# Reading a nanobody interface on a DUF2917 domain

The surface to be covered here is a patch of β-strands with loops at its edge. Its middle is greasy, with an exposed tryptophan, while acidic and polar residues sit around it. The target is a DUF2917 domain-containing protein from unclassified Rhizobacter, and the binder is a nanobody. Every pose and binding effect below is computed, and however plausible, none has been measured.

Target sequence: MNTTDLHPAAISLRKGQIHRIRHGTGQRIEALNGCLWVTIDNDLRDVFVSPGEGFSIDRDADTLVSAMADSSFVVLEPL

Starting nanobody sequence: QVQLVESGGGLVQAGDSLRVSCAGSGFIFSLRVLGWFRQAPGKEREFVASIFRNGKTDYADSVRGRFTISRDNAESMMYLQMNSLKPEDTAVYYCAAFTGPRSGTLDEDNYEYWGQGTQVTVSS

Structure prediction before any mutation:
């Protein structure tokens, strides 16, 4: 099913909305607008991703991307 | 058992400052994201401020620039310094703690522990 997109579509979140990434190890979150609070289950880090920044998921657990303001981001596949 | 106890509320005049405090016990304070919420009569409880485990802070737009949240993990205390108080800041202020977001939306349902609240009244 579905073609792999070399230019993944941006995901938009309104302030307070949460996007879950399952099995995301190796994927990279890159913020386009707003501010993202990224957490991984059972991990104590509070990772904040501002526009132009990214975070590479480095734990084998679910990742939550929470919008601290109206935000947009992309999730890039590992190479 | 886990407890959060607020103190420092009271009656003040518009324009005054007031600091409310939250004492935590029964859990490791430094492992929690901490927050302040408030509830005015007849309204739903609303977010005021949060302070994350790495020290970053976030504020509701209505209080940004006037309120400052801080934490002292060694003393298991969280504070809310409220400056330039307005009558619309009148509310019961609650401290709260949680490990992190869960699915859905960031809201008060994500917080695991809550205090009983302290009343702040700002007269005009």
């Amino acid at each position: 099913m579905n073609t792999t997109d070399l230019h993944p579509a941006a995901i938009s979140l309104r302030k307070g909305q949460i996007h879950r990434i399952r099995h995301g190890t190796g994927q990279r979150i890159e913020a386009l607008n707003g501010c993202l609070w990224v957490t991984i289950d059972n991990d104590l880090r509070d990772v904040f991703v501002s526009p132009g920044e990214g975070f590479s998921i480095d734990r084998d657990a679910d990742t939550l991307v929470s919008a601290m303001a109206d935000s947009s981001f992309v999730v890039l596949e590992p190479l | 058992q886990v407890q959060l106890v607020e103190s420092g509320g009271g009656l003040v005049q518009a324009g005054d400052s007031l600091r409310v405090s939250c004492a935590g016990s029964g859990f490791i304070f430094s492992l929690r994201v901490l927050g302040w919420f408030r509830q005015a009569p007849g309204k739903e409880r609303e977010f005021v401020a949060s302070i994350f485990r790495n020290g970053k802070t976030d504020y509701a737009d209505s209080v940004r620039g006037r309120f400052t949240i801080s934490r002292d993990n060694a003393e298991s205390m969280m504070y809310l310094q409220m400056n330039s108080l307005k009558p619309e800041d009148t509310a019961v202020y609650y401290c709260a703690a949680f490990t992190g977001p869960r699915s859905g939306t960031l809201d008060e349902d994500n917080y695991e522990y809550w205090g009983q609240g302290t009343q702040v009244t700002v007269s005009s």

Residues are numbered sequentially along each chain, so nanobody numbers may differ from antibody schemes.

In the starting design, the target's W37 is the hub. The binder's V33 (CDR1), F52 (CDR2), and F98, P101 and L106 (CDR3) all lie against it. F52 also covers the target's D46, F48 and M68, and K56 (CDR2) rests on F48. L31 (CDR1) covers the target's L44, and R53 (CDR2) forms a salt bridge with D46. Along one strand edge, the backbones of G104 and L106 (CDR3) hydrogen-bond with the backbones of the target's I18 and G16.

Each candidate below applies its swaps to the working design, meaning the best one so far. Try to guess each answer before reading it.

## 1. L31A, F52L and L106M

Q: What happens when one residue in each CDR is exchanged for another nonpolar one: L31A, F52L and L106M?

A: The predicted effect is strongly negative, so the starting design remains the working design. L31 had covered the target's L44, F52 had spanned W37, D46, F48 and M68, and L106 had sat against G16, I18, W37 and S66. With all three swapped, the model finds no placement it trusts, so there are no new contacts to read. A likely reason is lost greasy surface, since A is much smaller than L, and L lacks the aromatic ring of F. The three swaps came together, so the blame can't be divided.

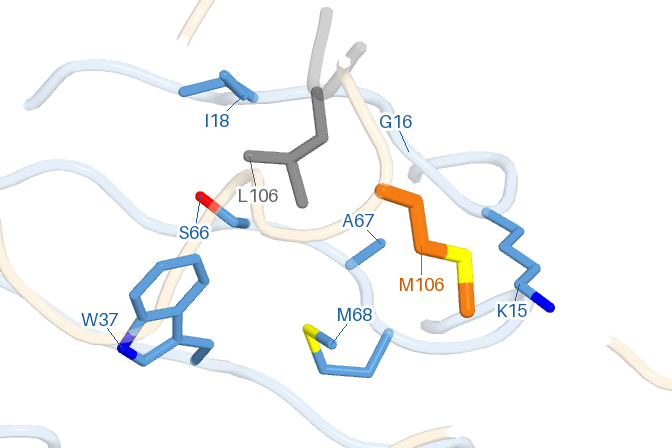
Close-up of L106M laid onto the earlier design's pose, with the old side chain gray, the new one orange and target residues including G16, I18, W37 and S66 blue. Throughout, dashed lines are the polar contacts of just the one model drawn; the text counts only contacts that most of the models share.

## 2. R53Q, T105S and L106K

Q: Now the swaps are polar or charged: R53Q in CDR2, with T105S and L106K in CDR3. Does the interface tolerate them?

A: It does not appear to: the predicted effect is strongly negative, and the working design is unchanged. R53 had hydrogen-bonded to the backbone of the target's L44 and paired its charge with D46, a salt bridge that neutral Q cannot form. T105 had only grazed G16, Q17 and I18. L106 had lain on I18 and W37, among other residues, and a charged K is probably a poor match for such greasy neighbors. The binding pose is too uncertain to show what replaced these contacts.

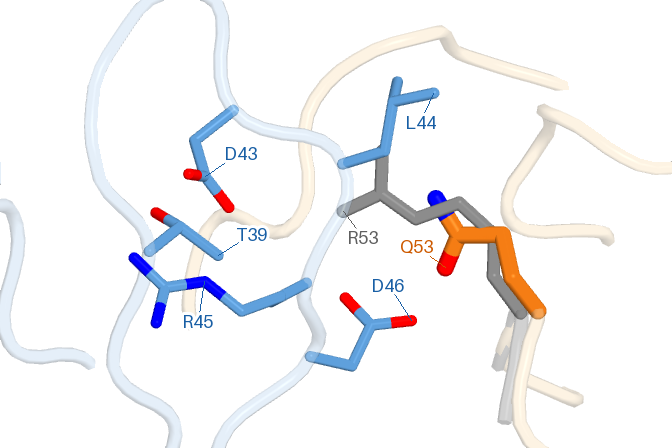
Close-up of R53Q laid onto the earlier design's pose, with the target's L44, R45 and D46 among the residues drawn.

## 3. F52L, T105V and L106K

Q: Suppose F52L and L106K are joined by T105V. Where does that leave the design?

A: Once more the predicted effect is strongly negative, and nothing is carried forward. The swaps replace F52, which covered the target's W37, D46, F48 and M68, and L106, which covered G16, I18, W37 and S66. T105 made only light contact. No reliable pose emerges. Trading the aromatic ring of F52 for a smaller side chain probably costs cover over W37 and F48, but L106K is present too, so neither swap can be singled out.

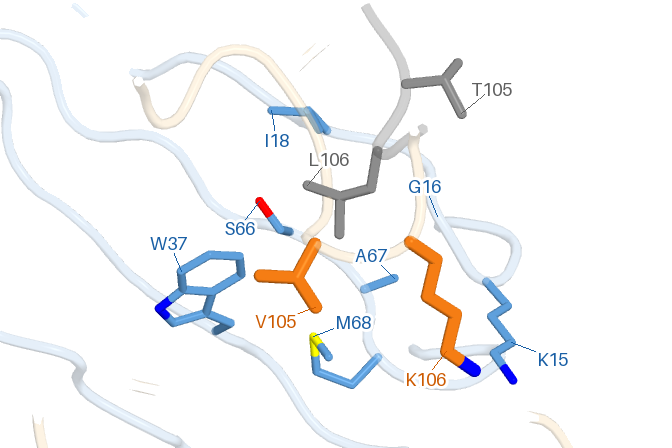
Close-up of L106K and T105V laid onto the earlier design's pose, with the target's K15, G16, I18 and W37 among the residues drawn.

## 4. F98L and G100R

Q: Two CDR3 swaps come next, F98L and G100R. One trims a large side chain, and the other adds a long, charged one. Is the exchange worthwhile?

A: Here the predicted effect is positive, and both swaps enter the working design. G100 had merely skimmed the target's W37. R100 hydrogen-bonds to T39 and to the backbones of T39 and D62, and it lies against T39, I40, D41 and L64. There are costs: L98 only brushes W37, where F98 had rested firmly, P101 leaves L64, and L106 leaves S66. The gain plausibly comes from the long, polar reach of R where G has no side chain, though F98L arrived alongside it.

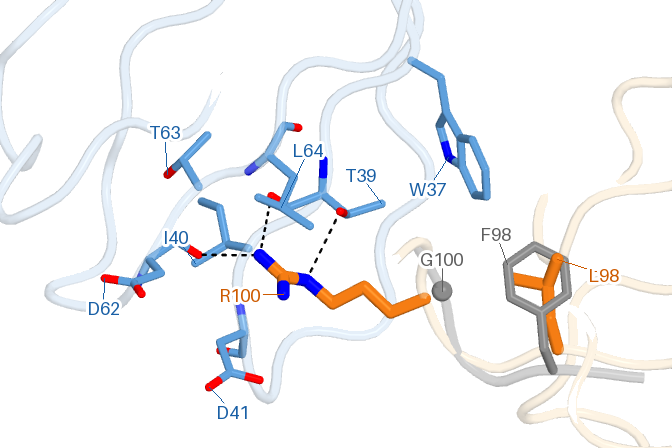
Close-up of G100R and F98L, with the target's W37, T39, D41, D62 and L64 among the residues drawn.

## 5. L34V, K56R and Y111F

Q: What do three conservative swaps do: L34V in CDR1, K56R in CDR2 and Y111F in CDR3?

A: The predicted effect is positive again, and all three swaps are kept. Yet the swapped positions show little change. R56 covers the target's F48 just as K56 did, and positions 34 and 111 have no steady target contact before or after. The differences lie elsewhere. L98 now rests on W37, P101 reaches T39, and the backbone of G104 bonds with that of G16. In exchange, V33 loses its firm hold on W37, while R53 and R100 lose hydrogen bonds to the backbones of L44 and T39. These contacts don't explain which swap helps, or why.

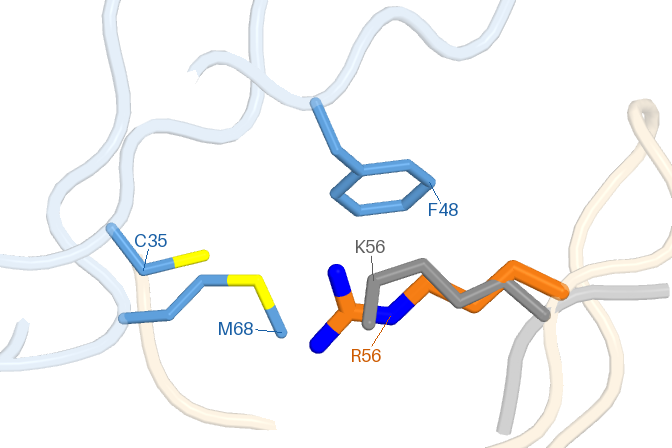
Close-up of K56R, with the target's C35, F48 and M68 drawn.

## 6. V33I and N110D

Q: Would the working design benefit from V33I in CDR1 together with N110D in CDR3?

A: No, the predicted effect is strongly negative, and both swaps are dropped. The contacts at stake look minor: V33 grazes the target's W37 and D46, and N110 skims W37. Even so, the model loses confidence in where the nanobody sits. Perhaps the extra bulk of I crowds a tight spot, but N110D also introduces a negative charge, and the two effects can't be separated.

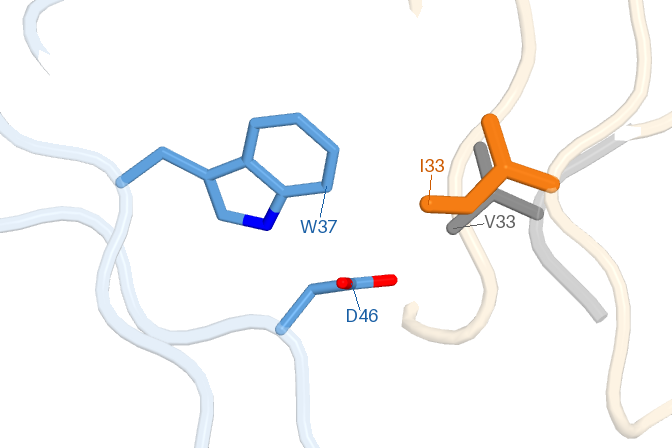
Close-up of V33I, with the target's W37 and D46 drawn.

## 7. R56H and G104V

Q: Consider R56H in CDR2 paired with G104V in CDR3. Can the interface absorb both?

A: The predicted effect is strongly negative, so the working design keeps R56 and G104. This time there is a pose to inspect. H56 still covers the target's F48, but the backbone bond at position 104 moves from G16 to I18. V33 settles on W37, F52 reaches M68, and R100 bonds to T39. Against that, L98 leaves W37, P101 leaves T39, and T105 leaves K15. The side chain of V, which G lacks, may disturb the fit of the loop. The bond to I18 is not clearly at fault, because the starting design had it too.

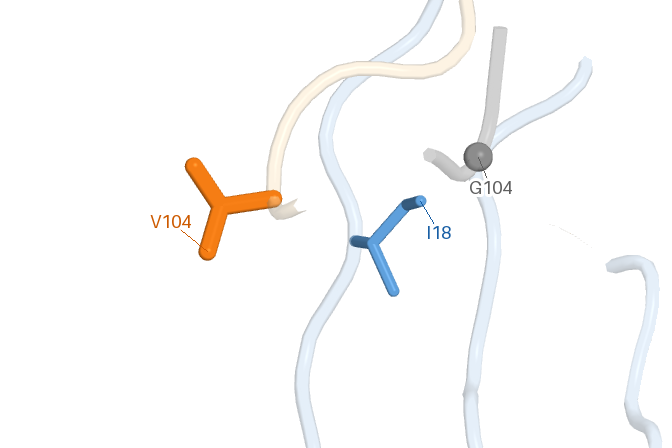
Close-up of G104V, with the old binder laid onto the new pose and the target's I18 drawn.

## 8. L98G and P101I

Q: L98G removes a side chain from CDR3, and P101I replaces a proline nearby. What follows?

A: A strongly negative predicted effect follows, and neither swap is carried forward. In the working design, L98 covers the target's W37, and P101 covers W37 and T39. The candidate has no dependable pose to compare. G has no side chain to lay over W37, which probably hurts, although P101I may contribute as well.

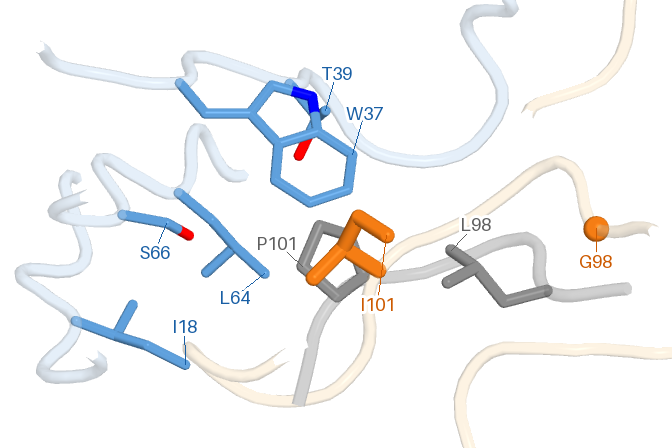
Close-up of P101I and L98G, with the target's W37, T39 and L64 among the residues drawn.

## 9. V33K, R100N and T105A

Q: This candidate adds one positive charge and removes another, through V33K in CDR1, with R100N and T105A in CDR3. Does the balance hold?

A: It seems not, as the predicted effect is strongly negative and the working design stands. R100 had lain on the target's D41 and L64 and formed a salt bridge with D41, despite having the like-charged R20 nearby. N is neutral and cannot keep that salt bridge, a likely part of the loss. V33 had grazed W37 and D46, and T105 had rested on K15. What becomes of those contacts is unclear without a trustworthy pose.

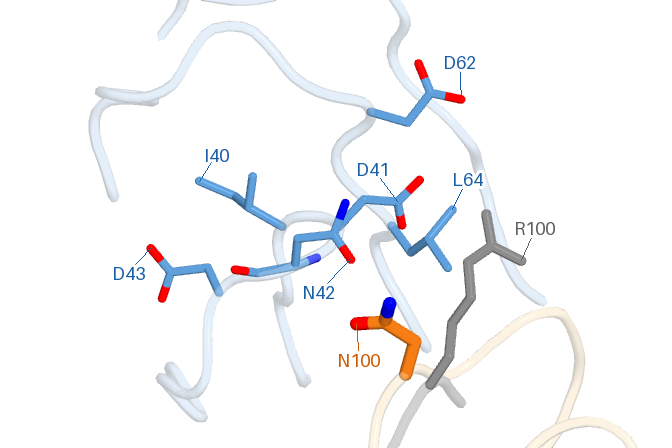
Close-up of R100N, with the target's D41, D62 and L64 among the residues drawn.

## 10. R56N and P101Y

Q: How does the design respond to R56N in CDR2 and P101Y in CDR3?

A: Badly, by prediction: the effect is strongly negative, and both swaps are set aside. R56 had covered the target's F48, and P101 had fitted against W37 and T39. Y is much larger than P and may be crowded there, but R56N changes the other side of the interface at the same time. The modelled placement is too doubtful to settle the matter.

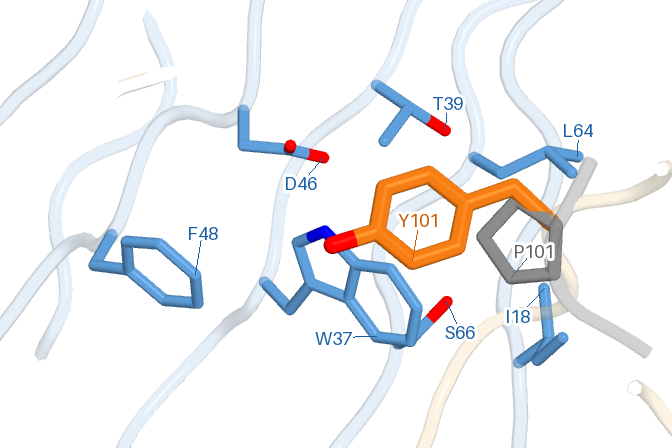
Close-up of P101Y laid onto the earlier design's pose, with the target's W37, T39, F48 and L64 among the residues drawn.

## 11. I28F and F29S

Q: Can I28F and F29S, both in CDR1, matter if neither position steadily touches the target?

A: Apparently they can. The predicted effect is positive, and both swaps join the working design. Positions 28 and 29 still have no steady target contact, but nearby R32 now lies on the target's T39 and hydrogen-bonds to the backbones of I40 and D43. Meanwhile L31 leaves L44, and R53 gives up its backbone bond to D46 and its packing there. Any benefit is therefore probably indirect, perhaps through R32, and the two swaps can't be told apart.

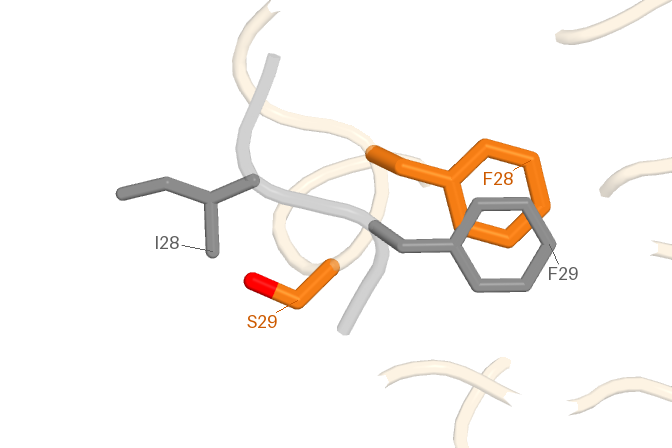
Close-up of F29S and I28F, with no target residue close enough to be drawn.

## 12. F52T, N54D and R56K

Q: What if three CDR2 residues change at once: F52T, N54D and R56K?

A: The predicted effect is strongly negative, and the working design keeps its CDR2. F52 had covered the target's W37, D46 and F48, R56 had covered F48 and M68, and N54 had brushed D46 and F48. No firm pose survives. N54D places a negative charge near the negative D46, which may repel it. F52T also gives up an aromatic ring, so the cause remains shared.

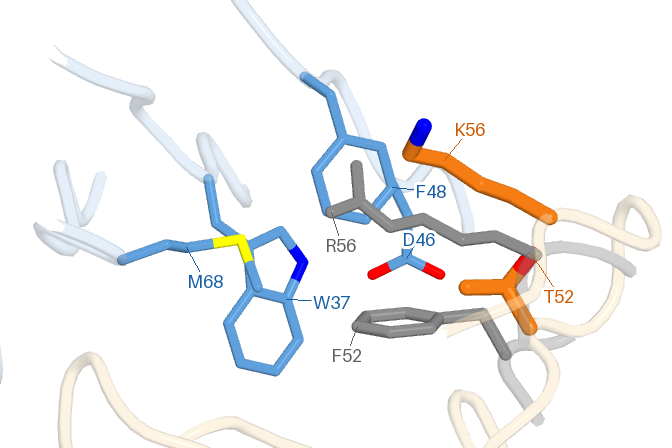
Close-up of F52T and R56K, with the target's W37, D46, F48 and M68 drawn.

## 13. S103F and T105L

Q: Would greasier side chains in CDR3, S103F and T105L, improve the fit?

A: They don't, as modelled: the predicted effect is strongly negative, and S103 and T105 stay. The side chain of S103 had hydrogen-bonded to the backbone of the target's G16. F has no polar group to do so and only grazes G16 and I18, a likely cost. L105 leaves K15 for W37 and M68, and its backbone bonds with that of G16. R32 and R53 gain contacts with L44, but R32 loses its bond to I40, L98 leaves W37, and G104 loses its bond to G16.

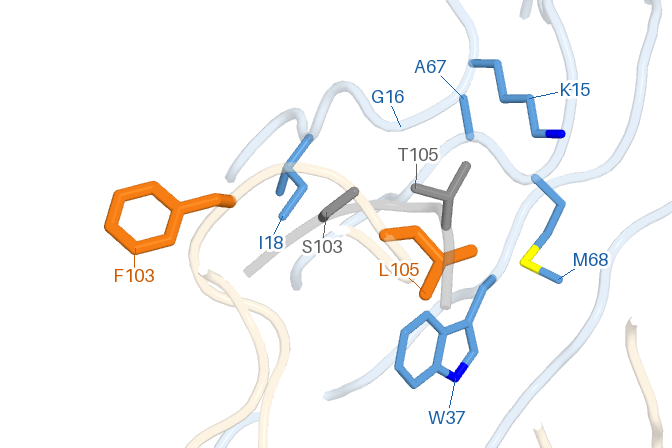
Close-up of T105L and S103F, with the target's K15, G16, W37 and M68 among the residues drawn.

## 14. R32K and L106F

Q: R32K keeps a positive charge in CDR1, and L106F keeps a greasy residue in CDR3. Is similar good enough?

A: Not here. The predicted effect is strongly negative, and neither swap is retained. R32 had been busy, lying on the target's T39, hydrogen-bonding to the backbones of I40, D43 and R45, and forming a salt bridge with D46. K keeps the charge but offers fewer hydrogen bonds, a plausible handicap. L106 had sat against W37, so L106F may also matter, and the pose is too unsure to say.

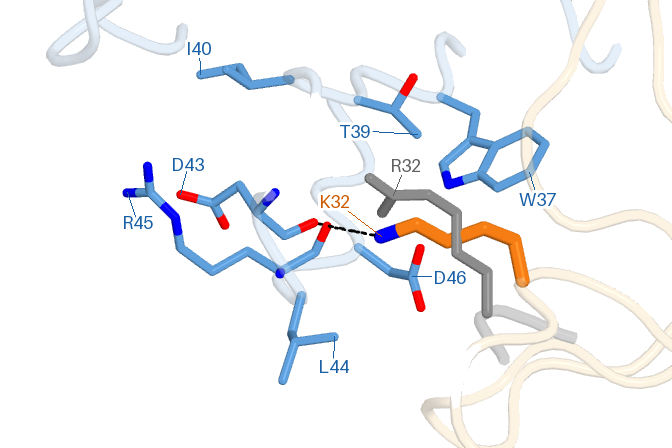
Close-up of R32K, with the target's T39, I40, D43, R45 and D46 among the residues drawn.

## 15. R53F and R102T

Q: Two arginines are replaced, by R53F in CDR2 and R102T in CDR3. Which way does the prediction go?

A: The predicted effect is negative, though less severely than for many candidates, and the working design is unchanged. R53 had only skimmed the target's L44 and D46, whereas F53 lies firmly on L44. Position 102 grazes I18 before and after. R32 gains contact with W37 as L98 loses it. Giving up a positive charge near D46 may outweigh the greasy contact gained, but R102T can't be excluded.

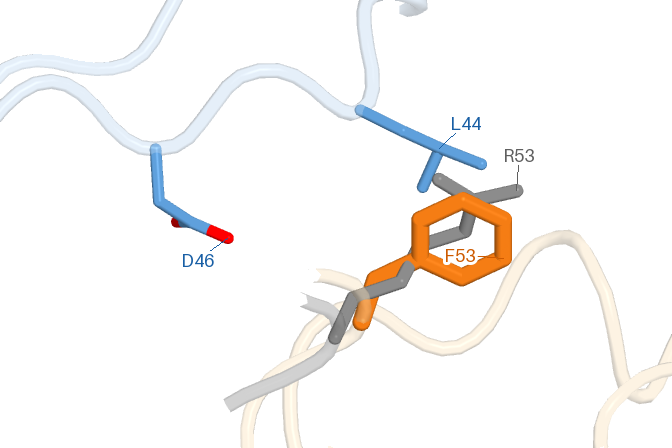
Close-up of R53F, with the target's L44 and D46 drawn.

## 16. R56G and G104S

Q: One glycine arrives and another leaves, with R56G in CDR2 and G104S in CDR3. Does the interface hold?

A: The predicted effect is strongly negative, and both original residues remain. R56 had covered the target's F48 and M68, and G has no side chain with which to do that, a probable loss. G104 had bonded backbone to backbone with G16. Whether S104 could still do so is unknown, because the model is not confident of any pose.

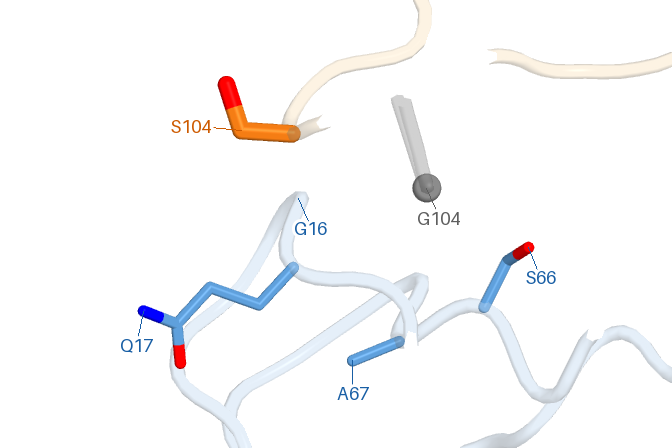
Close-up of G104S laid onto the earlier design's pose, with the target's G16, Q17, S66 and A67 drawn.

## 17. F52W and P101R

Q: Could larger side chains, F52W in CDR2 and P101R in CDR3, hold on better?

A: The predicted effect is strongly negative, and the working design is kept. That may surprise, since W52 still covers the target's W37, D46 and F48, while R101 adds L64 to its packing and hydrogen-bonds to T39, S66 and the backbones of W37 and L64. R53 and N54 also gain backbone bonds, to L44 and D46. But R32 loses its packing on T39 and its bonds to I40 and D43, which may offset the gains. More contacts need not mean a better design.

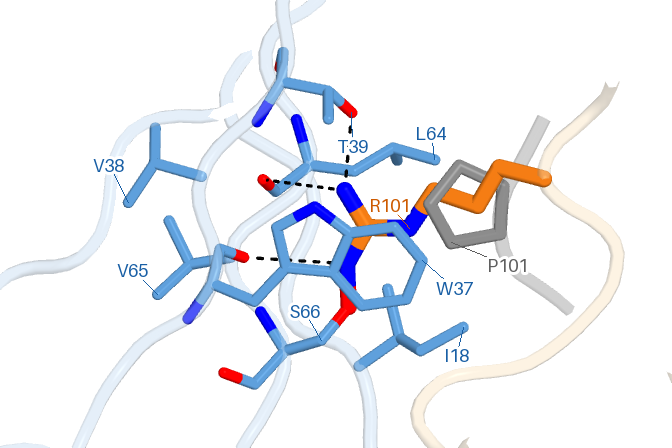
Close-up of P101R, with the target's W37, T39, L64 and S66 among the residues drawn.

## What this target wants from a binder

The best design overall is the one reached at candidate 11. It carries I28F, F29S, L34V, K56R, F98L, G100R and Y111F, and its predicted effect relative to the start is strongly positive.

Final nanobody sequence: QVQLVESGGGLVQAGDSLRVSCAGSGFFSSLRVVGWFRQAPGKEREFVASIFRNGRTDYADSVRGRFTISRDNAESMMYLQMNSLKPEDTAVYYCAALTRPRSGTLDEDNFEYWGQGTQVTVSS

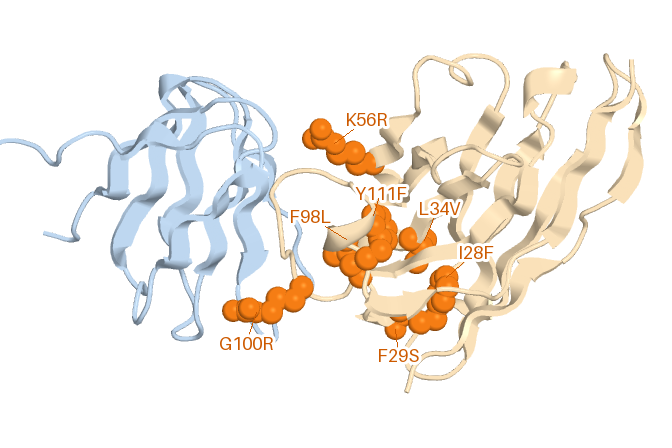
The whole final complex, with the target pale blue, the binder pale orange and the side chains that differ from the start shown as orange spheres.

The predictions favor a greasy center ringed by well-placed polar contacts. Over the target's W37, they favor keeping V33, F52, L98, P101 and L106. Every replacement tried at F52, P101 and L106 came with a strongly negative effect, even nonpolar ones, so greasiness alone is not enough.

Around that center, arginine is favored. R32 serves the T39 to D46 stretch, R100 pairs with D41, and R56 covers F48 and M68. At the strand edge, S103 and G104 meet G16, and no replacement tried at either, or at neighboring T105, was favorable.

The predictions advise against a lysine at 33 or 106, a lost side chain at 98 or 56, and added bulk at 101 or 104. Every candidate combined swaps, so these are leads about positions, not proof about single residues.